Client: The site includes the serine that normally bears an acyl carrier protein's phosphopantetheine arm. My target is such a protein, from Xanthomonadaceae: MDKEQVLAKLKEMLHERFSIDMSQLRGDTRRADIGIDSILMVDLMLDIETELDFTFDMMDMPSNPSLDEVSELILRNLNKSAT

My starting binder is a nanobody, numbered sequentially along its chain: DVQLVESGGGSVQAGGSLRLSCAASGKTLNIRVMGWFRQAPGKEREGVAAGSVTRPITYYADSVKGRFTVSLDNAENTVYLQMNSLKPEDTALYYCAARVLDPDGRSSAGGIIYWGQGTQVTVSS

Modelled complex:
Amino acid sequence: MDKEQVLAKLKEMLHERFSIDMSQLRGDTRRADIGIDSILMVDLMLDIETELDFTFDMMDMPSNPSLDEVSELILRNLNKSAT
Amino acid sequence: DVQLVESGGGSVQAGGSLRLSCAASGKTLNIRVMGWFRQAPGKEREGVAAGSVTRPITYYADSVKGRFTVSLDNAENTVYLQMNSLKPEDTALYYCAARVLDPDGRSSAGGIIYWGQGTQVTVSS
């Protein structure tokens, strides 16, 4: 998967599971702007592992990440786990 | 429902350590994530640390990374926060929180988060 596909999947999950309007979901949207607290962030990351069938090895992102930053983290972990 | 009881708060000198505990009771089978928030006077409540019950997925606020460690004991339905190298800026009311699985085991923005009553941490210089 590439970054655009990962970002699109992340937006879909946020819209369907967290009832966030698609108009609020851009690459520069940050976690706090859409009401995702620290607990929901962990919960979302668990869902992402299941949806994309991988595990997070690296969790280095800021505490209030943008959707772009989350997507980049996911992509890095997917590339590490892809083989 | 789930009830959360925090303990381990108190007063400590800067550079000291404290360990907070939060025991969950009630319908705890569906707890998926547990974590810690804090609120200092005149500030908004902020997430400090959170962890998954099943996976080694954790979250830390930037201000506490390297100093605080969250851990979970599933057998005791208990979350801990080890706070090292404490600073006066860490002074706050610390709340435990737990997120419960939906009936379908999916997360949602509408999912239920349970809160404890809070335990005070005071760090003096």

Consultant: Every structure and every shift in binding here comes from a computational model judging predicted interfaces, with nothing measured. Each trial changes only the binder and is compared with the baseline, the best design so far.

Client: If the start acquires S52→A/Y59→F/S107→T, which way does binding move?

Consultant: Upward, by prediction, so this becomes the baseline. In CDR2, A52 stays against target L46, plausibly a better match without a hydroxyl. F59 gives up a hydrogen bond to target S63's backbone but adds contact with target R31. In CDR3, T107 gains a hydrogen bond to target D43. The credit can't be divided.

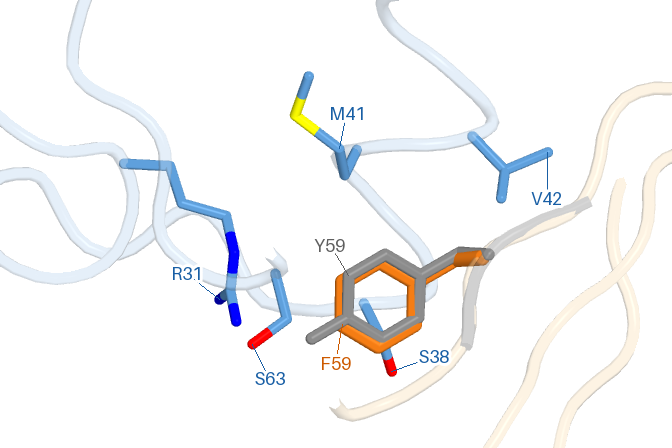
Y59→F near target R31, S38 and S63, with the old side chain gray, the new orange and target residues blue. Here and below, any dashes link polar atoms that lie close in one sampled model; the text goes by what most predictions agree on, which may be fewer bonds.

Client: Quick check on T54→S/A109→K/I113→T: gain, loss or wash?

Consultant: A predicted gain, and all three carry forward. S54 still grazes target L46, K109 brushes target S19 as well as R17, and T113 stays near target I39 while leaving D37. Such faint contacts don't explain the improvement.

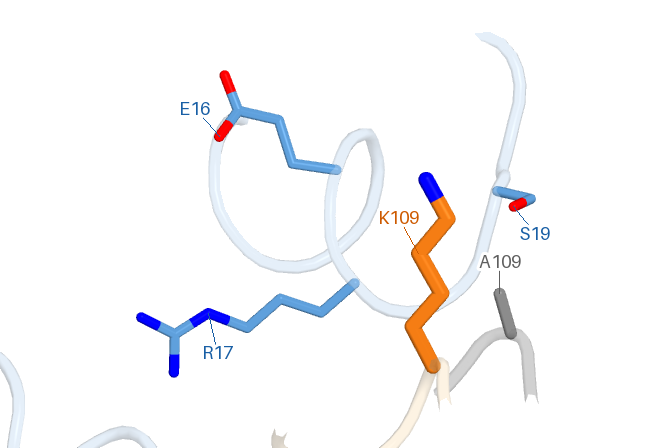
A109→K beside target E16, R17 and S19.

Client: How would you categorise A52→S/F59→Y/T107→S?

Consultant: Affinity-reducing in the model. This undoes the first trial. S52 still meets target L46, and Y59 hydrogen-bonds to target R31, but S107 loses even a light touch on target D47, and binder D62 slips off target S63. The earlier trio holds up as a set.

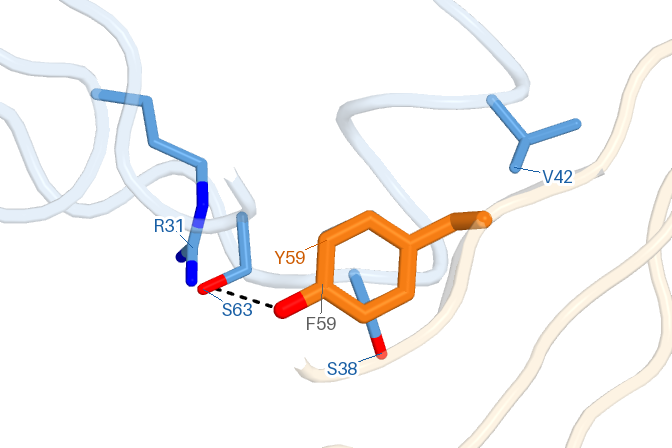
F59→Y among target R31, S38 and S63.

Client: Does R32→K/A50→G/A97→V hurt or help?

Consultant: It hurts predicted binding badly. In CDR1, K32 keeps arginine's salt bridges to target D43 and D47 but sits near the positive target R17. G50 loses a faint contact with target S38, and V97 meets target I39 as alanine does. Repulsion or a looser backbone might contribute, though the contacts hardly explain so large a drop.

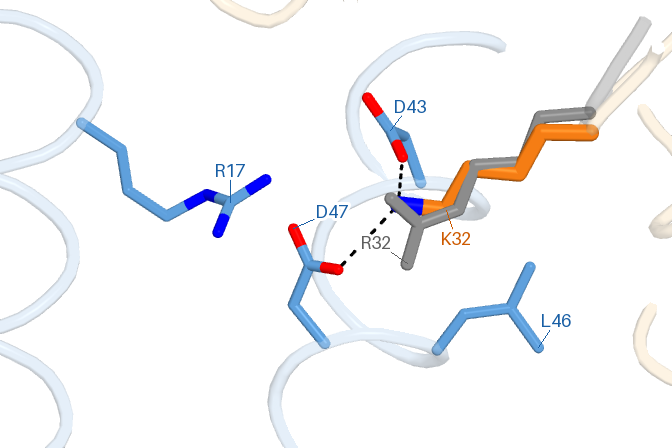
R32→K with target R17, D43, L46 and D47.

Client: What does R32→E/R55→S/T107→R do to the complex?

Consultant: The model says it weakens it. E32 loses the salt bridges to target D43 and D47, which R107 takes over. S55 has only a hydrogen bond to target E49, where arginine forms a salt bridge and lies along target L46 and T55. Moving the positive charge apparently doesn't cover the losses.

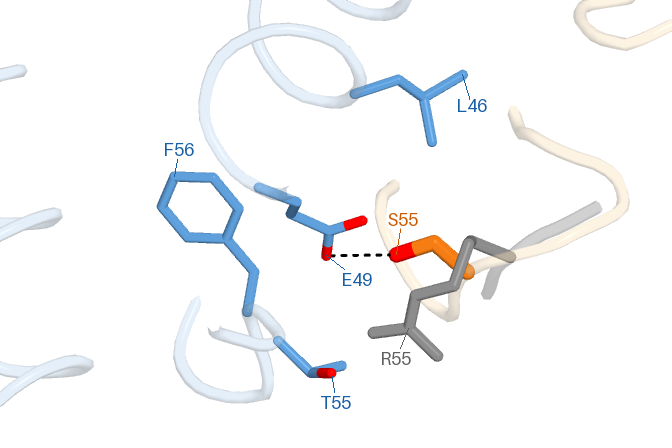
R55→S near target L46, E49 and T55.

Client: Suppose the baseline takes S54→H/F59→Y/T113→A. Where does binding go?

Consultant: Downward, most likely. H54 and A113 lose their light contacts with target L46 and I39 respectively. Y59 drops target R31 and forms no hydrogen bond, so its hydroxyl seems to earn nothing here.

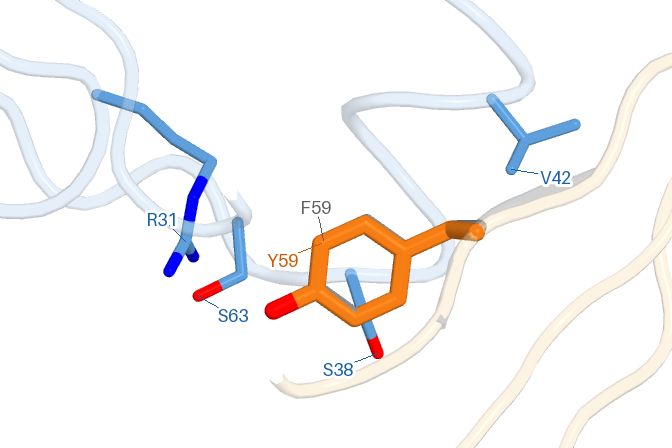
F59→Y beside target R31, S38, V42 and S63.

Client: Is S54→N/F59→I/S108→A a gain, a loss or a wash?

Consultant: A computed loss. I59 settles against target M41 and V42, leaving R31, S38 and S63, which the ring reaches. N54 drifts from target L46, and A108 loses serine's contact with target F18 and hydrogen bond to D47. Any of these could be responsible.

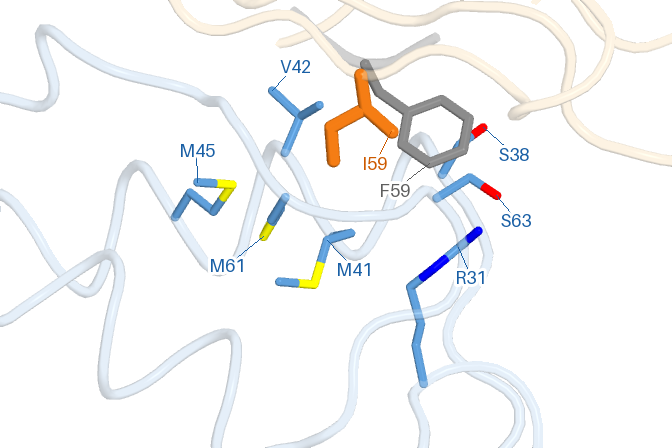
F59→I among target R31, S38, M41, V42 and S63.

Client: Which category fits P56→W/A97→S/T107→A?

Consultant: Predicted to reduce affinity. Proline only skims target M59, whereas W56 spreads over target D57, M58 and M59. But S97 loosens its hold on target I39, and A107 merely grazes target D43 and D47. Losing proline's rigidity, or putting a hydroxyl beside isoleucine, may outweigh the added surface.

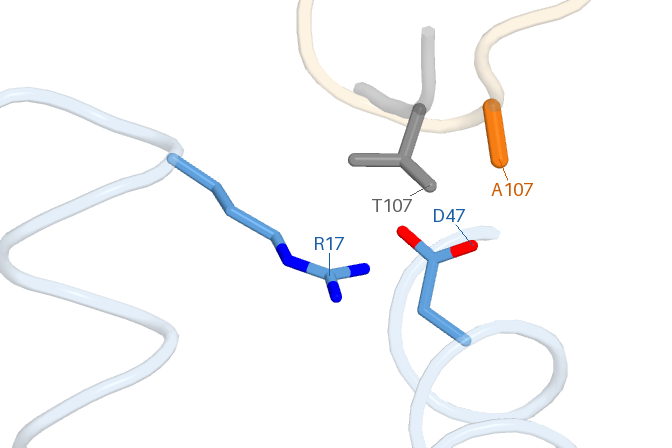
T107→A near target R17 and D47.

Client: Tell me whether F59→Y/R99→G/S108→G helps or hurts.

Consultant: It is expected to hurt. Y59 trades target R31 for a hydrogen bond to S63's backbone. In CDR3, R99 lies across target I39 and L40 and forms a salt bridge with D43, while glycine only brushes I39. G108 loses target F18 and D47. The stripped CDR3 is a plausible cause.

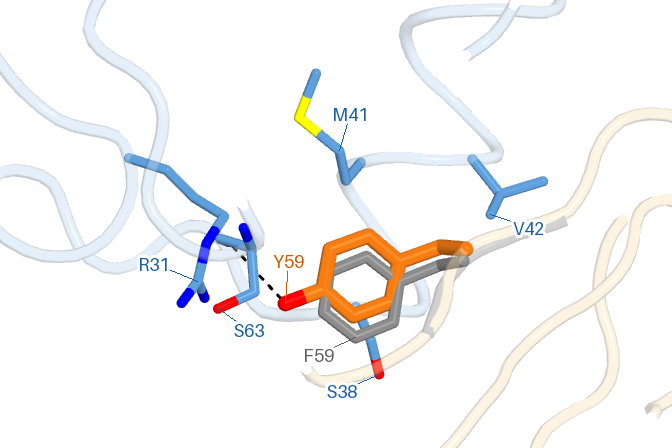
F59→Y with target R31, S38, M41 and S63.

Client: How does the complex respond to R32→N/V33→I/T107→V?

Consultant: It weakens in the prediction. N32 hydrogen-bonds to target D43 but loses the salt bridges and target L46. I33 meets the same target I39, V42 and D43 as valine. V107 adds contact with target F18, D43 and D47, which apparently can't compensate.

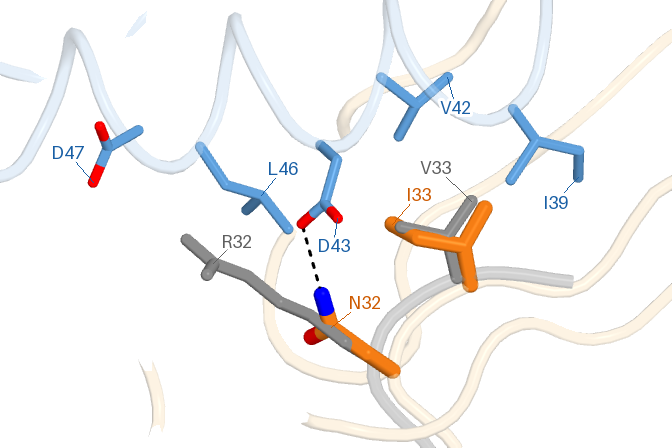
V33→I and R32→N facing target I39, V42, D43, L46 and D47.

Client: With G35→L/S54→V/K109→Q, which direction does binding take?

Consultant: Sharply downward, by prediction. The model finds no reliable binding arrangement, so the new contacts are unknown. In the baseline, G35 sits just by target I39, S54 by L46, and K109 by R17 and S19. Leucine may not fit in glycine's space, but that is a guess.

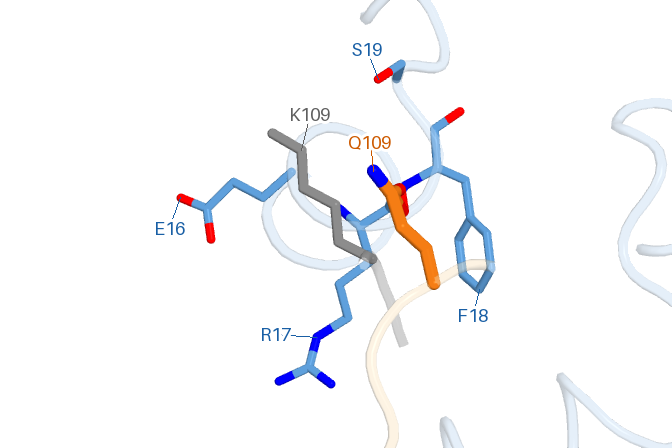
K109→Q beside target E16, R17, F18 and S19.

Client: Gain, loss or wash for A50→I/I57→Y/R99→K?

Consultant: A large predicted loss. I50 presses on target S38, I39 and V42, which alanine only skims. Y57 hydrogen-bonds to target E49 and F56's backbone but leaves M45. K99 keeps the salt bridge to target D43 while losing I39 and L40. I suspect crowding and poorer hydrophobic cover.

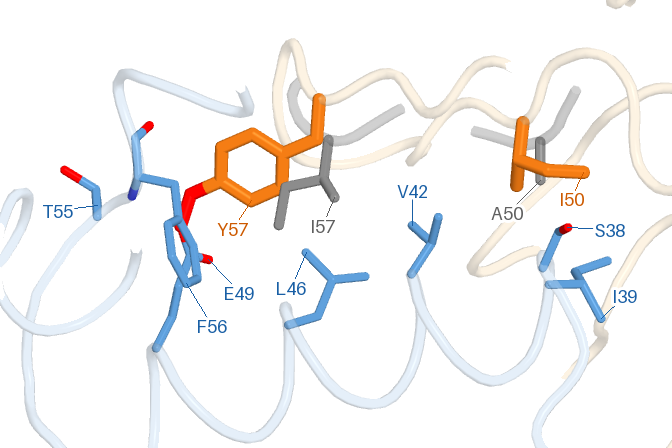
I57→Y and A50→I along target S38, I39, V42, L46, E49 and F56.

Client: How do you classify R32→S/I57→R/T113→P?

Consultant: Strongly affinity-reducing in the model, which can't place this binder with confidence. Serine can't reproduce R32's salt bridges, and R57 brings charge to where isoleucine meets the greasy target M45, L46 and M59. Proline, replacing a light contact with target I39, might distort CDR3. All are inferences from the baseline.

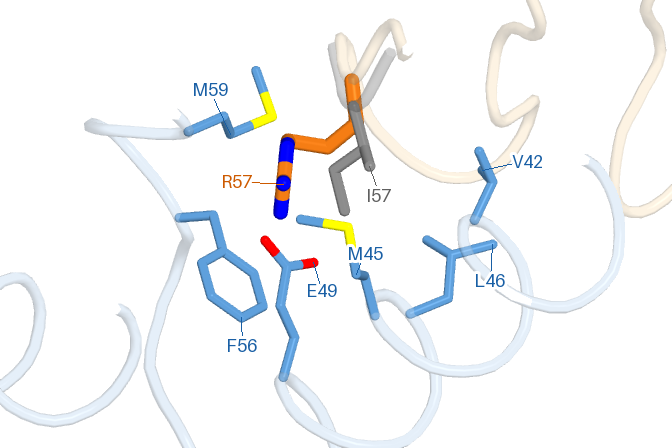
I57→R near target M45, L46, E49 and M59, with the variant laid onto the earlier design's pose.

Client: Would G35→S/F59→Q/R99→Y help or hurt?

Consultant: Hurt, the model says. S35 comes closer to target I39. Q59 shifts from target R31, S38 and S63 to the hydrophobic M41, V42 and M45, unpromising company for an amide. Y99 keeps target I39, L40 and D43 but loses the salt bridge. Alongside the lysine variant, this hints that position 99 wants both charge and reach.

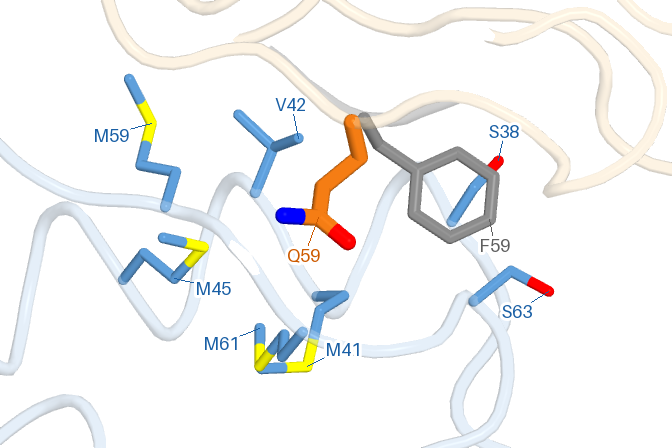
F59→Q among target S38, M41, V42, M45 and S63.

Client: What does L29→F/D102→P/S108→A do to the complex's strength?

Consultant: It strengthens it in the prediction, and becomes the baseline. A108 keeps target F18, adds D43, and now hydrogen-bonds to D47 through its backbone. Binder R32 gains a hydrogen bond to target D43's backbone. Positions 29 and 102 have no lasting target contact before or after, so any benefit may come through loop shape. S108→A also appears in an earlier losing set, so context may matter.

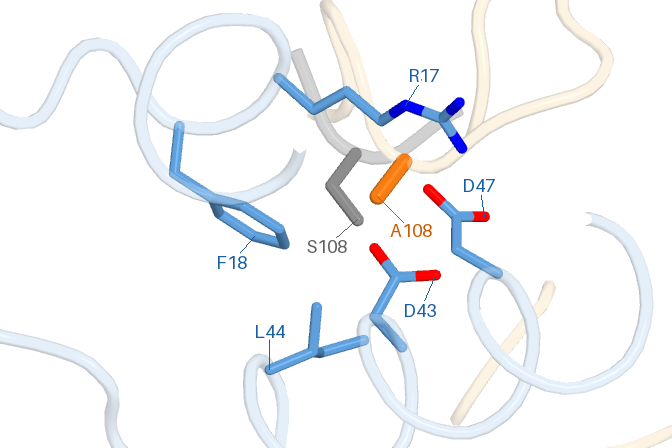
S108→A near target R17, F18, D43 and D47.

Client: If this baseline acquires G51→S/S54→G/A108→G, where does binding head?

Consultant: Far downward, by prediction. S51 grazes target V42 as glycine does, and G54 leaves target L46. G108 loses the hydrogen bond to target D47 and only brushes F18 and D43. Binder I57 also lets go of target M59. The new glycines may leave the loops too loose.

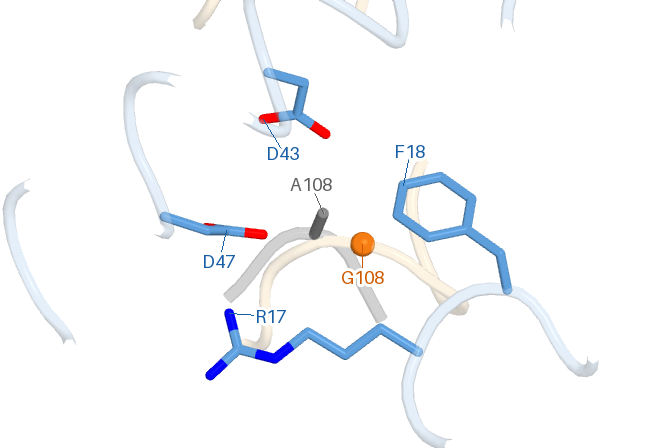
A108→G beside target R17, F18, D43 and D47.

Client: A quick call on S54→I/R106→K/T107→R?

Consultant: A computed loss. I54 still only skims target L46. K106 loses a faint contact with target D47, and R107 leaves target R17, against which threonine now rests. Binder A108 also loses its bond to target D47, suggesting the loop has shifted.

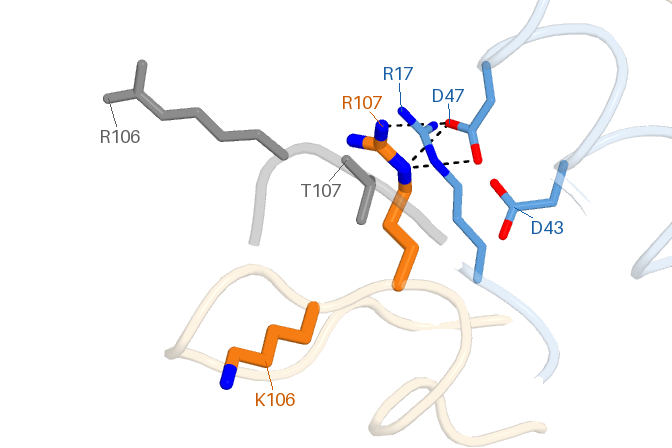
T107→R and R106→K near target R17, D43 and D47, with the old binder laid onto the new pose.

Client: Where does A50→V/A108→E/T113→I fall?

Consultant: Among the strongly affinity-reducing, as modelled. V50 adds target S38 and V42 to alanine's I39 contact, and I113 closes on I39 too, yet binder A97 loses it, possibly through crowding. E108 loses target D43 and D47, as might be expected of an acid near acids.

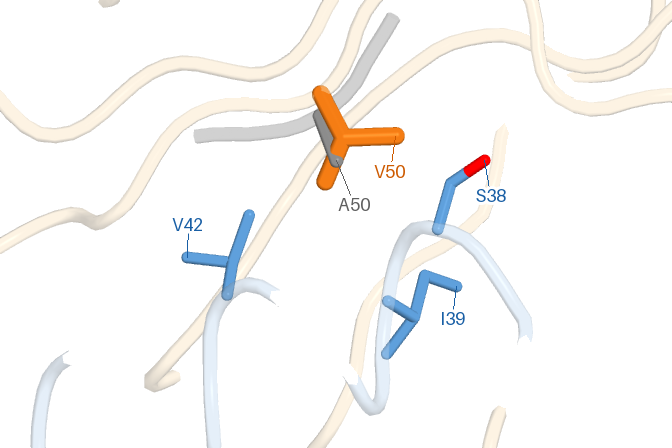
A50→V against target S38, I39 and V42.

Client: Does V33→I/R55→M/L101→F help or hurt?

Consultant: It hurts predicted binding greatly. I33 keeps valine's partners, and F101 leans harder on target D43. M55 stays on target L46 but loses T55 and the salt bridge to E49. Binder I57 also loses target M59. The missing charge may matter, as may extra bulk near target D43.

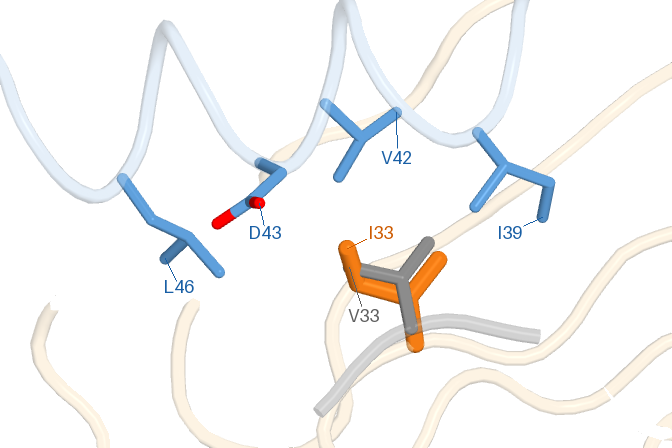
V33→I facing target I39, V42, D43 and L46.

Client: Which design comes out best overall?

Consultant: The one carrying L29→F/S52→A/T54→S/Y59→F/D102→P/S107→T/S108→A/A109→K/I113→T. It has a confidently modelled interface and is predicted to bind far better than the start: DVQLVESGGGSVQAGGSLRLSCAASGKTFNIRVMGWFRQAPGKEREGVAAGAVSRPITFYADSVKGRFTVSLDNAENTVYLQMNSLKPEDTALYYCAARVLPPDGRTAKGGITYWGQGTQVTVSS

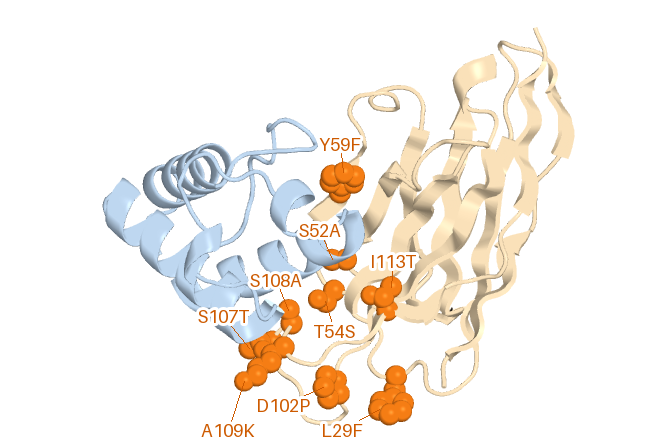
The whole final complex, target pale blue and binder pale orange, with side chains that differ from the start as orange spheres.

Client: So what does this target want from a binder?

Consultant: The predictions favor arginines for its acidic residues: binder R32 on target D43 and D47, R55 on E49, and R99 on D43, each also lying against hydrophobic side chains. They favor a close nonpolar fit alongside, with binder V33, F37, A50 and A97 around target I39, A52 on L46, and I57 on V42, M45, L46 and M59.

At the edges, they favor binder F59 across target R31, S38 and S63, a small A108 against F18 with its backbone bonded to D47, and T107 and K109 by R17. Framework residues D62 and K65 hydrogen-bond to target S63 and M61 respectively.

They disfavor replacing those arginines, even with lysine, enlarging binder positions 33, 35 or 50, putting tyrosine or arginine at 57, and placing glycine or an acid at 108. Since changes always come in groups, each preference is an inference, and extra contact alone is no promise of better predicted binding.